The target is a eukaryotic DNA topoisomerase.

Target sequence: MAVIKAINVAEKPSVAKELANILGGGNSRRRQGRSQYNPIFEFDNCSMMGQSVNMKITSVTGHLMELEFAEPYGKKWGACQPIELFTAPLIRYVKDDKKDLERQLVDEARGCQWLVLWLDCDREGENIAYEVIEVCKRRNRNIRILRARFSALIPRDILNSVQNLVPPNEHQAKAVEARQEIDLRLGSAFTRFQTMRLQVSSGFSLIRFLHGER

Starting binder sequence: SFLKKLLKVLMKLFKKRQKVFEESEDSDDYDKDVMKKYMKKFKKLYKDMMENGDDGIDKDLGDN

The two are predicted to dock like this:
């Protein structure tokens, strides 16, 4: 019977370490991955979903990705009218300081059968989980996605969680993404309106200027 | 006309995103807080523009 290998991703390095302590029982091996801030813990023969699983555990440190306006809309003040920001295309990209972690997740997920998400059990944690899913699937499209639900980082809760993994909650992740989009579009648009008001108010009516009056 | 256009796109954006919040089953905090925040900003912008703009006459003001 082929042995199942799972990559487990926690919300932060301290959580990954504690999961390895609880699930590995002192037999975990720590190594440095591509990201200097996100070590990898490994141990074999973990009982997970009633199966024997060889475990990799690592972590993120907050969001991997950020939304930004596609060029040319976001780079320069004055590159477009502020009202265009309500419909301008957005891109989602991996932040520069997370590039090593991105590469680590891609590399470590390759060859794993399961991805198990140990992000905090709230809406933000679910959004981060979907960022991790996107990254880990890049070179392992068929990886099985599982979500650990736990209320406290204690042995009872964690050991129960590994036997009762569930699918991730896409609706909660989409709600966070929608909030991020609204904040980006409205924050940027209103900031540009305020900047235009300050530049115009010194000698001209802002309402006339915005309405196209002379 | 510009302020009316701005209000229209603002309401379209909120309406489109409100469905996503409703599907998450715990959307009332996001939906209401975000909507209140930016409607307050819009009302302030509108008031400031009306107080610091001209009298709002669409053509030339009478004597000027």
């Amino acid at each position: 019977m082929a042995v199942i290998k799972a990559i487990n991703v926690a919300e932060k390095p301290s959580v990954a370490k504690e999961l390895a302590n609880i699930l590995g029982g002192g037999n975990s091996r720590r190594r440095q991955g591509r990201s200097q801030y996100n070590p990898i813990f490994e141990f074999d023969n973990c009982s997970m979903m009633g199966q024997s699983v060889n475990m990799k555990i690592t972590s993120v440190t907050g969001h991997l990705m950020e939304l930004e306006f596609a060029e040319p809309y976001g780079k320069k003040w004055g590159a477009c009218q502020p009202i265009e920001l309500f419909t301008a295309p957005l891109i989602r990209y991996v932040k520069d300081d997370k590039k090593d972690l991105e590469r680590q997740l891609v590399d470590e997920a390759r060859g794993c059968q399961w991805l198990v998400l140990w992000l905090d059990c709230d809406r933000e944690g679910e959004n981060i989980a979907y960022e991790v899913i996107e990254v880990c699937k890049r070179r392992n499209r068929n990886i099985r996605i599982l979500r650990a639900r736990f209320s406290a980082l204690i042995p009872r809760d964690i050991l129960n969680s590994v036997q009762n993994l569930v699918p991730p909650n896409e609706h909660q992740a989409k709600a966070v993404e929608a909030r991020q989009e609204i904040d980006l579009r409205l924050g940027s648009a209103f900031t540009r309106f305020q900047t235009m008001r300050l530049q115009v108010s010194s000698g001209f009516s802002l309402i006339r200027f915005l309405h196209g009056e002379r | 006309s510009f302020l009316k256009k701005l209000l229209k796109v603002l309401m379209k954006l909120f309406k489109k995103r409100q469905k996503v919040f409703e599907e998450s089953e715990d959307s009332d905090d996001y939906d209401k807080d975000v909507m209140k925040k930016y409607m307050k900003k819009f009302k302030k912008l509108y008031k400031d523009m009306m107080e610091n703009g001209d009298d709002g006459i669409d053509k030339d003001l009478g004597d000027n």

All structures and binding effects here are computed estimates, and none has been tested by experiment.

## Round 1

E23H/M49W is predicted to be harmful, so the starting design stays the baseline. Binder helix 1 loses a negative charge and helix 2 gains a bulky ring. Neither design can be placed reliably on the target, so no contact explains the drop.

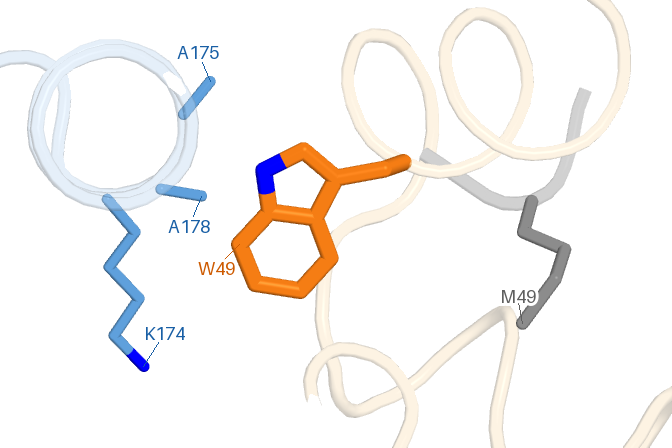
M49W near target Lys174, Ala175 and Ala178, with the old binder laid onto the new pose (old side chain gray, new orange, target residues blue). Only one of the repeated predictions is pictured each time, with dashes for its possible hydrogen bonds; the description keeps to bonds found in a majority of the models.

## Round 2

With V20L/K41V/L45W, the design is less likely to bind than the baseline, by the model. The replacements enlarge hydrophobic side chains on binder helices 1 and 2 and remove a charge from helix 2. The pose remains uncertain, and none is kept.

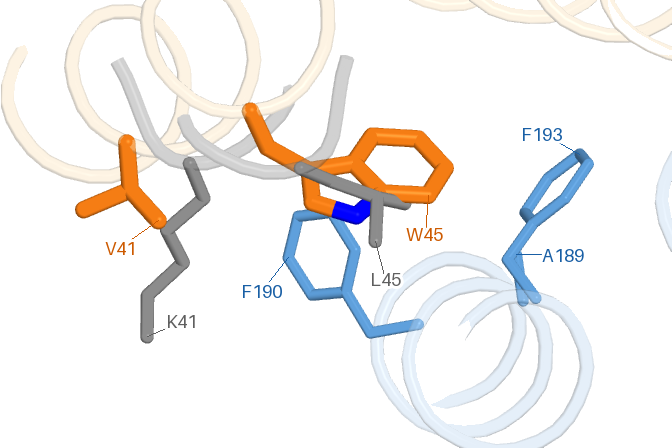
L45W and K41V near target Ala189, Phe190 and Phe193, with the old binder overlaid on the new pose.

## Round 3

The model rates F2Y/Y38V as harmful, and the pair is dropped. The binder gains a hydroxyl near the start of helix 1 and trades a helix 2 ring for a small branched side chain. No dependable pose shows which matters.

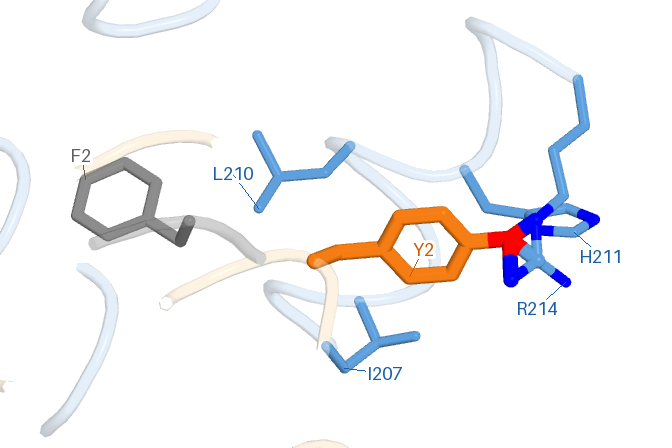
F2Y near target Ile207, Leu210, His211 and Arg214, with the old binder overlaid on the new pose.

## Round 4

K41Y/F42L/D60Q makes binding less likely, by the model, and the baseline stands. An aromatic ring effectively moves one position along binder helix 2, while helices 2 and 3 each lose a charge. How the binder sits is still unresolved.

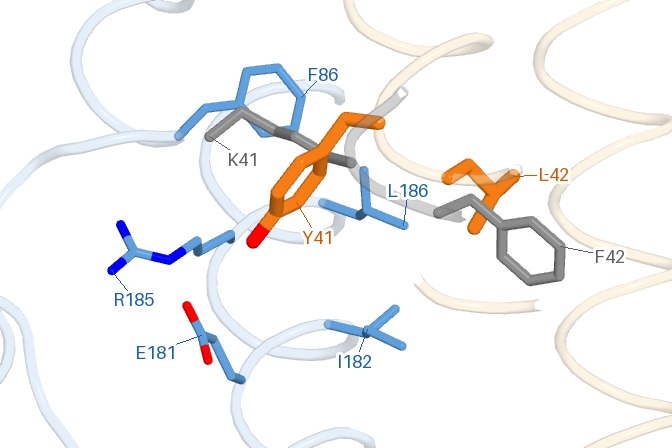
F42L and K41Y near target Phe86, Ile182, Arg185 and Leu186, with the old binder overlaid on the new pose.

## Round 5

F2D/L3F is predicted to be harmful and is not kept. At the start of binder helix 1, an acid replaces a ring and the neighboring leucine becomes aromatic. The charge may be unwelcome there, but there are no trustworthy contacts to confirm it.

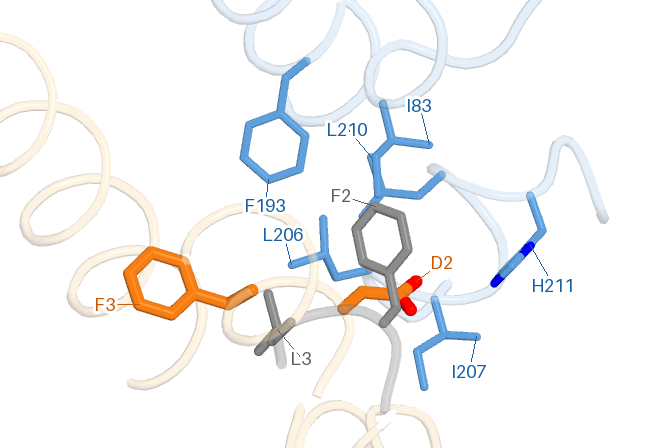
F2D and L3F near target Ile83, Phe193, Leu206 and Ile207.

## Round 6

By the model, F2L/F21E/L61W leaves the design less likely to bind, so the baseline is unchanged. Binder helix 1 loses two aromatic rings, one to an acid, and helix 3 gains a tryptophan. With the pose still unsettled, the cause is unknown.

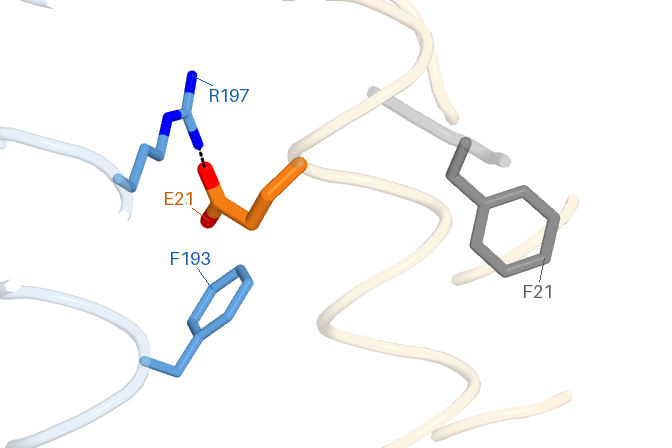
F21E near target Phe193 and Arg197, with the old binder overlaid on the new pose.

## Round 7

S24A/I57E is predicted to be very helpful and becomes the baseline. The binder now has a well-defined pose. Its Ala24, in the loop after helix 1, rests against target Gln172, while its Glu57 on helix 3 makes no lasting target contact.

A methyl group may fit the loop site better than serine's polar side chain. Glutamate may instead help indirectly, by favoring an arrangement in which that part of helix 3 faces water. The two effects cannot be separated.

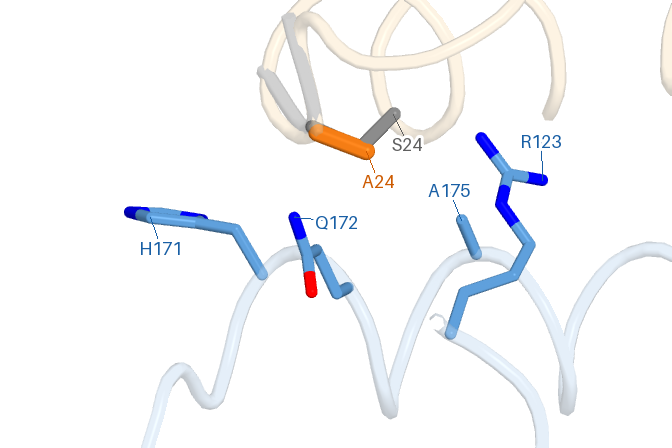
S24A near target Arg123, His171, Gln172 and Ala175.

## Round 8

V9L/L10M/E57I makes the design far less likely to bind, by the model, and is discarded. In the baseline, binder Val9 on helix 1 touches target Ile83 and Phe86, and binder Leu10 touches target Phe86 and Leu186. The variant has no reliable pose. Both helix 1 replacements remain hydrophobic, so undoing the binder's Glu57 is a plausible cause, though it is not tested alone.

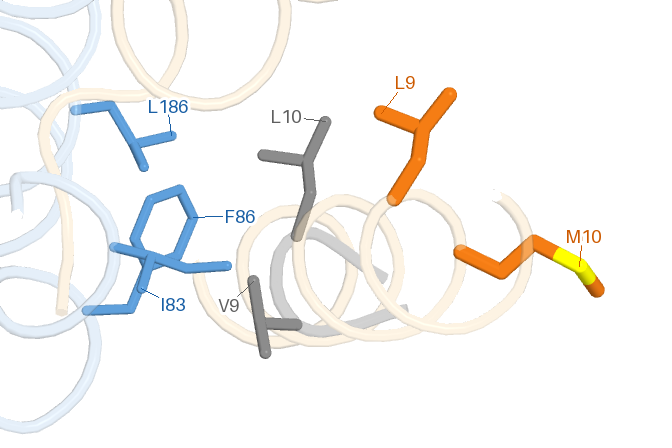
L10M and V9L near target Ile83, Phe86 and Leu186, with the variant overlaid on the earlier design's pose.

## Round 9

The model finds V9L/L10M/D26G very harmful, and the baseline stays. The binder docks differently, with its Leu9 and Met10 both meeting target Phe190 in place of the patch around Phe86. In the binder's loop, Asp26 forms a salt bridge with target Arg123 and touches Gln172, whereas Gly26 has no stable partner. Losing that anchor may let this particular sequence settle elsewhere.

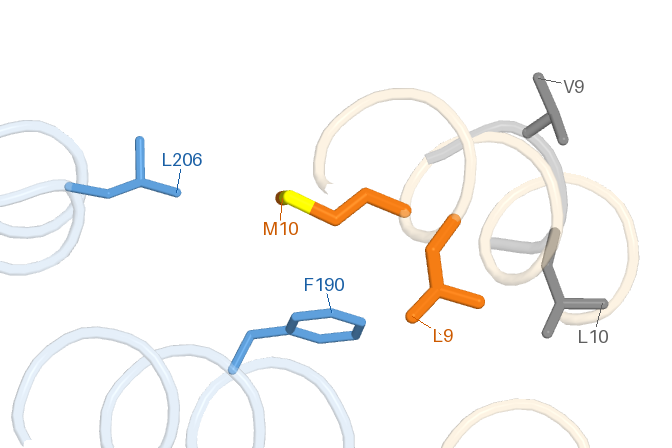
L10M and V9L near target Phe190 and Leu206, with the old binder overlaid on the new pose.

## Round 10

V9L/L10M/M49A is predicted to be helpful, and all three replacements enter the baseline. Binder Leu9 keeps valine's partners, target Ile83 and Phe86. Binder Met10 stays on target Leu186 but exchanges Phe86 for Phe190. On helix 2, binder Ala49 only grazes target Arg197, which the longer methionine lies against.

Elsewhere, binder Phe2, Leu3 and Phe14 gain contacts with target Pro82, Phe193 and Ile182, respectively. This hydrophobic packing may outweigh the losses, which include the salt bridge from binder Asp31 to target Arg123. Since rounds 8 and 9 share V9L/L10M, the third replacement appears to decide how that pair fares.

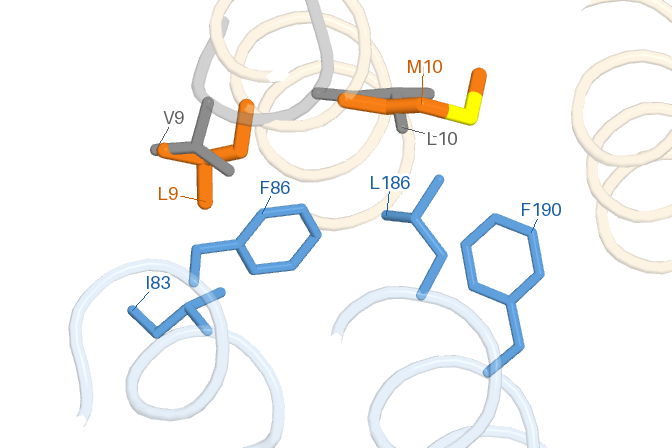
L10M and V9L near target Ile83, Phe86, Leu186 and Phe190.

## Round 11

With D26H/Y30V/Y38T, binding is far less likely, by the model, and the set is rejected. All three binder positions are engaged in the baseline. Asp26 pairs with target Arg123 and hydrogen-bonds to Gln172. On helix 2, binder Tyr30 lies against target Arg123, Ala175 and Arg179, while binder Tyr38 covers target Ile182, Leu186 and Phe190 and hydrogen-bonds to Asp183.

The variant loses its defined pose. Valine and threonine are probably too short to fill the tyrosines' space, and both are weaker fits for a helix, but the blame cannot be divided among the replacements.

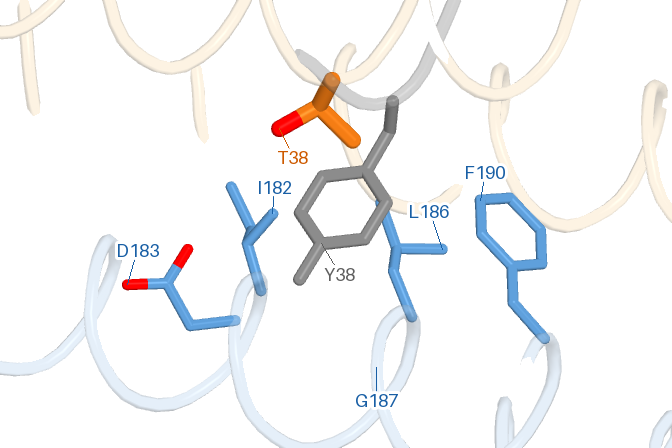
Y38T near target Ile182, Asp183, Leu186 and Phe190.

## Round 12

D26G/D31F/L45M makes the design far more likely to bind, by the model, and gives the next baseline. Binder Gly26 gives up aspartate's salt bridge and hydrogen bond, but its backbone now hydrogen-bonds to target Arg123. On helix 2, binder Met45 meets the same target residues as leucine does: Phe190, Phe193 and Gln194. Neither Asp31 nor Phe31 of the binder holds a target contact.

Nearby, binder Phe21 reaches target Arg179, binder Ala24 reaches target His171, and the backbone of binder Glu25 bonds to target Gln172, although binder Asp33 loses its salt bridge to target Arg179. Glycine's flexibility may let the loop seat more closely. However, D26G is also part of the very harmful set in round 9, so any benefit would depend on context, and the other replacements may be responsible.

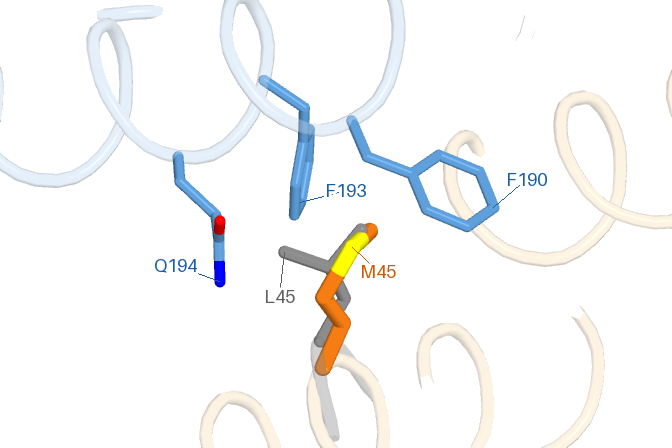
L45M near target Phe190, Phe193 and Gln194.

## Round 13

K5R/F21Y is predicted to be very harmful and is left out. On helix 1, binder Arg5 makes fuller contact with target Ile83 than lysine does. Binder Phe21, however, nestles among target Ala175, Ala178, Arg179 and Ile182, and Tyr21 keeps only Ala175 of these while hydrogen-bonding to target Arg123.

The pose shifts, and binder Phe2 and Leu3 leave target Pro82 and Phe193. The added hydroxyl probably suits this largely nonpolar site poorly and draws the ring toward a polar partner.

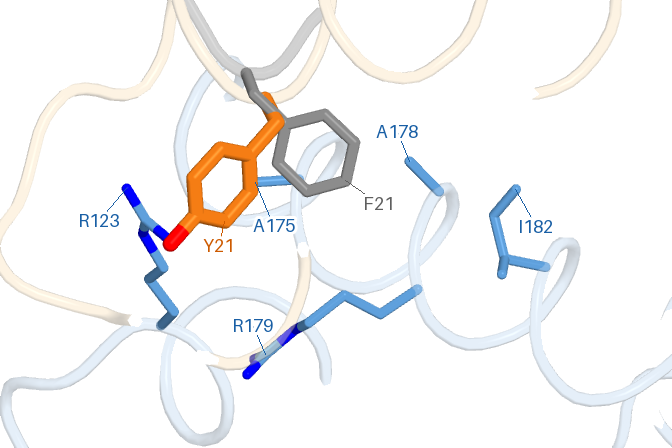
F21Y near target Arg123, Ala175, Ala178, Arg179 and Ile182.

## Round 14

By the model, the L13M/F21V/D48E variant is much less likely to bind, so the baseline holds. On helix 1, binder Met13 keeps target Arg185 and Leu186 but trades Ile182 for Phe86. Binder Val21 retains target Ala175 and Arg179 but loses Ala178 and Ile182. On helix 2, binder Glu48 forms a salt bridge with target Arg197, which the shorter aspartate hardly reaches.

The pose shifts again. The new salt bridge seems unable to make up for the lost packing along helix 1.

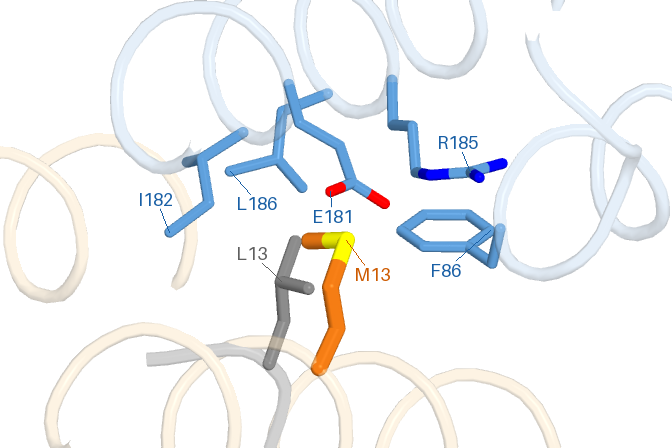
L13M near target Phe86, Ile182, Arg185 and Leu186.

## Round 15

The prediction for V20R/A24K/F42Y is strongly harmful, and none is adopted. Binder Val20 sits against target Lys174 and Ala178, whereas Arg20 only brushes Ala178. In the loop, binder Lys24 keeps target His171 but loses Gln172. Binder Tyr42 on helix 2 touches target Phe190, as phenylalanine does.

The binder moves, and its Phe21 loses target Arg179 and Ile182. Two long, positive side chains may be too bulky here, and target Lys174 may repel them.

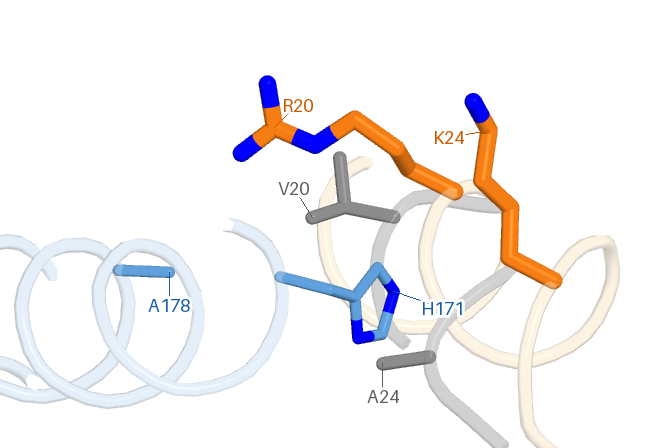
A24K and V20R near target His171 and Ala178, with the old binder overlaid on the new pose.

## Round 16

F21Y/L61F is predicted to be very harmful, leaving the baseline in place. Binder Tyr21 again lies against target Arg123 and Ala175, away from Ala178, Arg179 and Ile182. On helix 3, binder Leu61 skims target Leu206 and Ile207, while Phe61 has no persistent contact.

The pose shifts, with losses at binder Phe2, Leu3 and Met10 that match round 13. This repetition points to F21Y as the likely cause, although it is never tried alone.

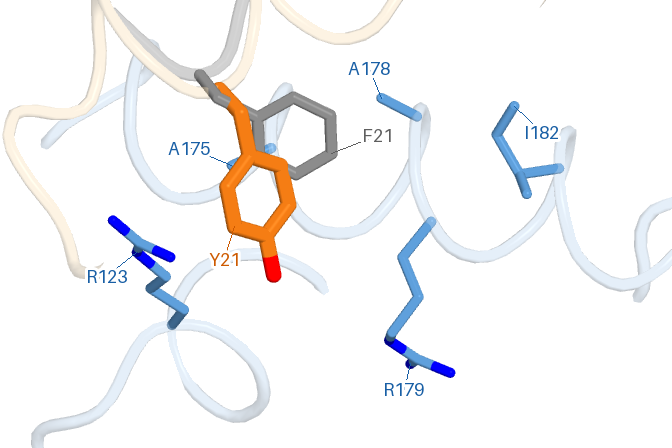
F21Y beside target Arg123, Ala175, Ala178, Arg179 and Ile182.

## The resulting design

The best design overall is the round 12 baseline, which carries V9L/L10M/S24A/D26G/D31F/L45M/M49A/I57E. By the model, it is far more likely to bind than the starting design, and its interface is predicted with confidence.

Final binder sequence: SFLKKLLKLMMKLFKKRQKVFEEAEGSDDYFKDVMKKYMKKFKKMYKDAMENGDDGEDKDLGDN

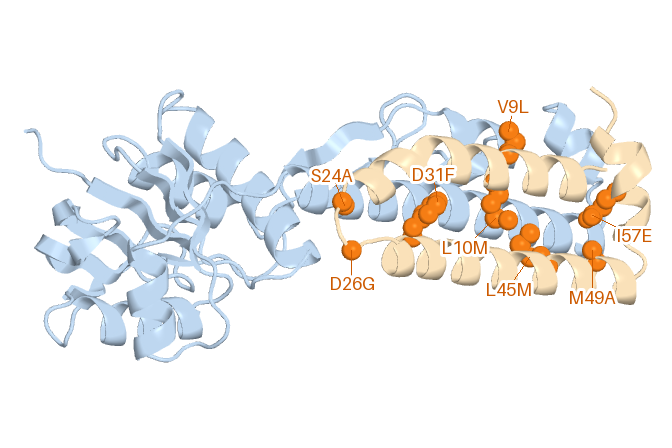
The final complex, with the target pale blue, the binder pale orange and side chains that differ from the start as orange spheres.

## What this target wants

The predictions favor a broad hydrophobic face on binder helices 1 and 2. On helix 1, Phe2, Leu3, Leu6 and Leu9 cover the target patch of Pro82, Ile83, Phe86, Phe190 and Phe193, while binder Met10, Leu13 and Phe14 gather around target Ile182 and Leu186. Binder position 21 appears to need phenylalanine, a large ring without a hydroxyl, with compact neighbors at 20 and 24. On helix 2, the favored design keeps Tyr30 and Tyr38 along the target helix and sets binder Phe42 and Met45 against target Phe190.

Polar contacts border this face. Binder Arg17 pairs with target Glu181, binder Lys37 and Tyr38 with target Asp183, and binder Asp54 with target Arg197. The binder loop at positions 25 to 27 hydrogen-bonds to target Gln172 and Arg123, with glycine at 26 suiting the final sequence but not every context. Binder Glu57 and Phe31 have no stable target contact, yet each arrives with a large predicted gain and is reasonable to retain.

The predictions argue against tyrosine or valine at binder position 21, long positive side chains at 20 and 24, small residues at 30 and 38, and a return to isoleucine at 57, though each is inferred from combined replacements. They also disfavor gaining a hydrogen bond or salt bridge at the expense of hydrophobic packing along helix 1.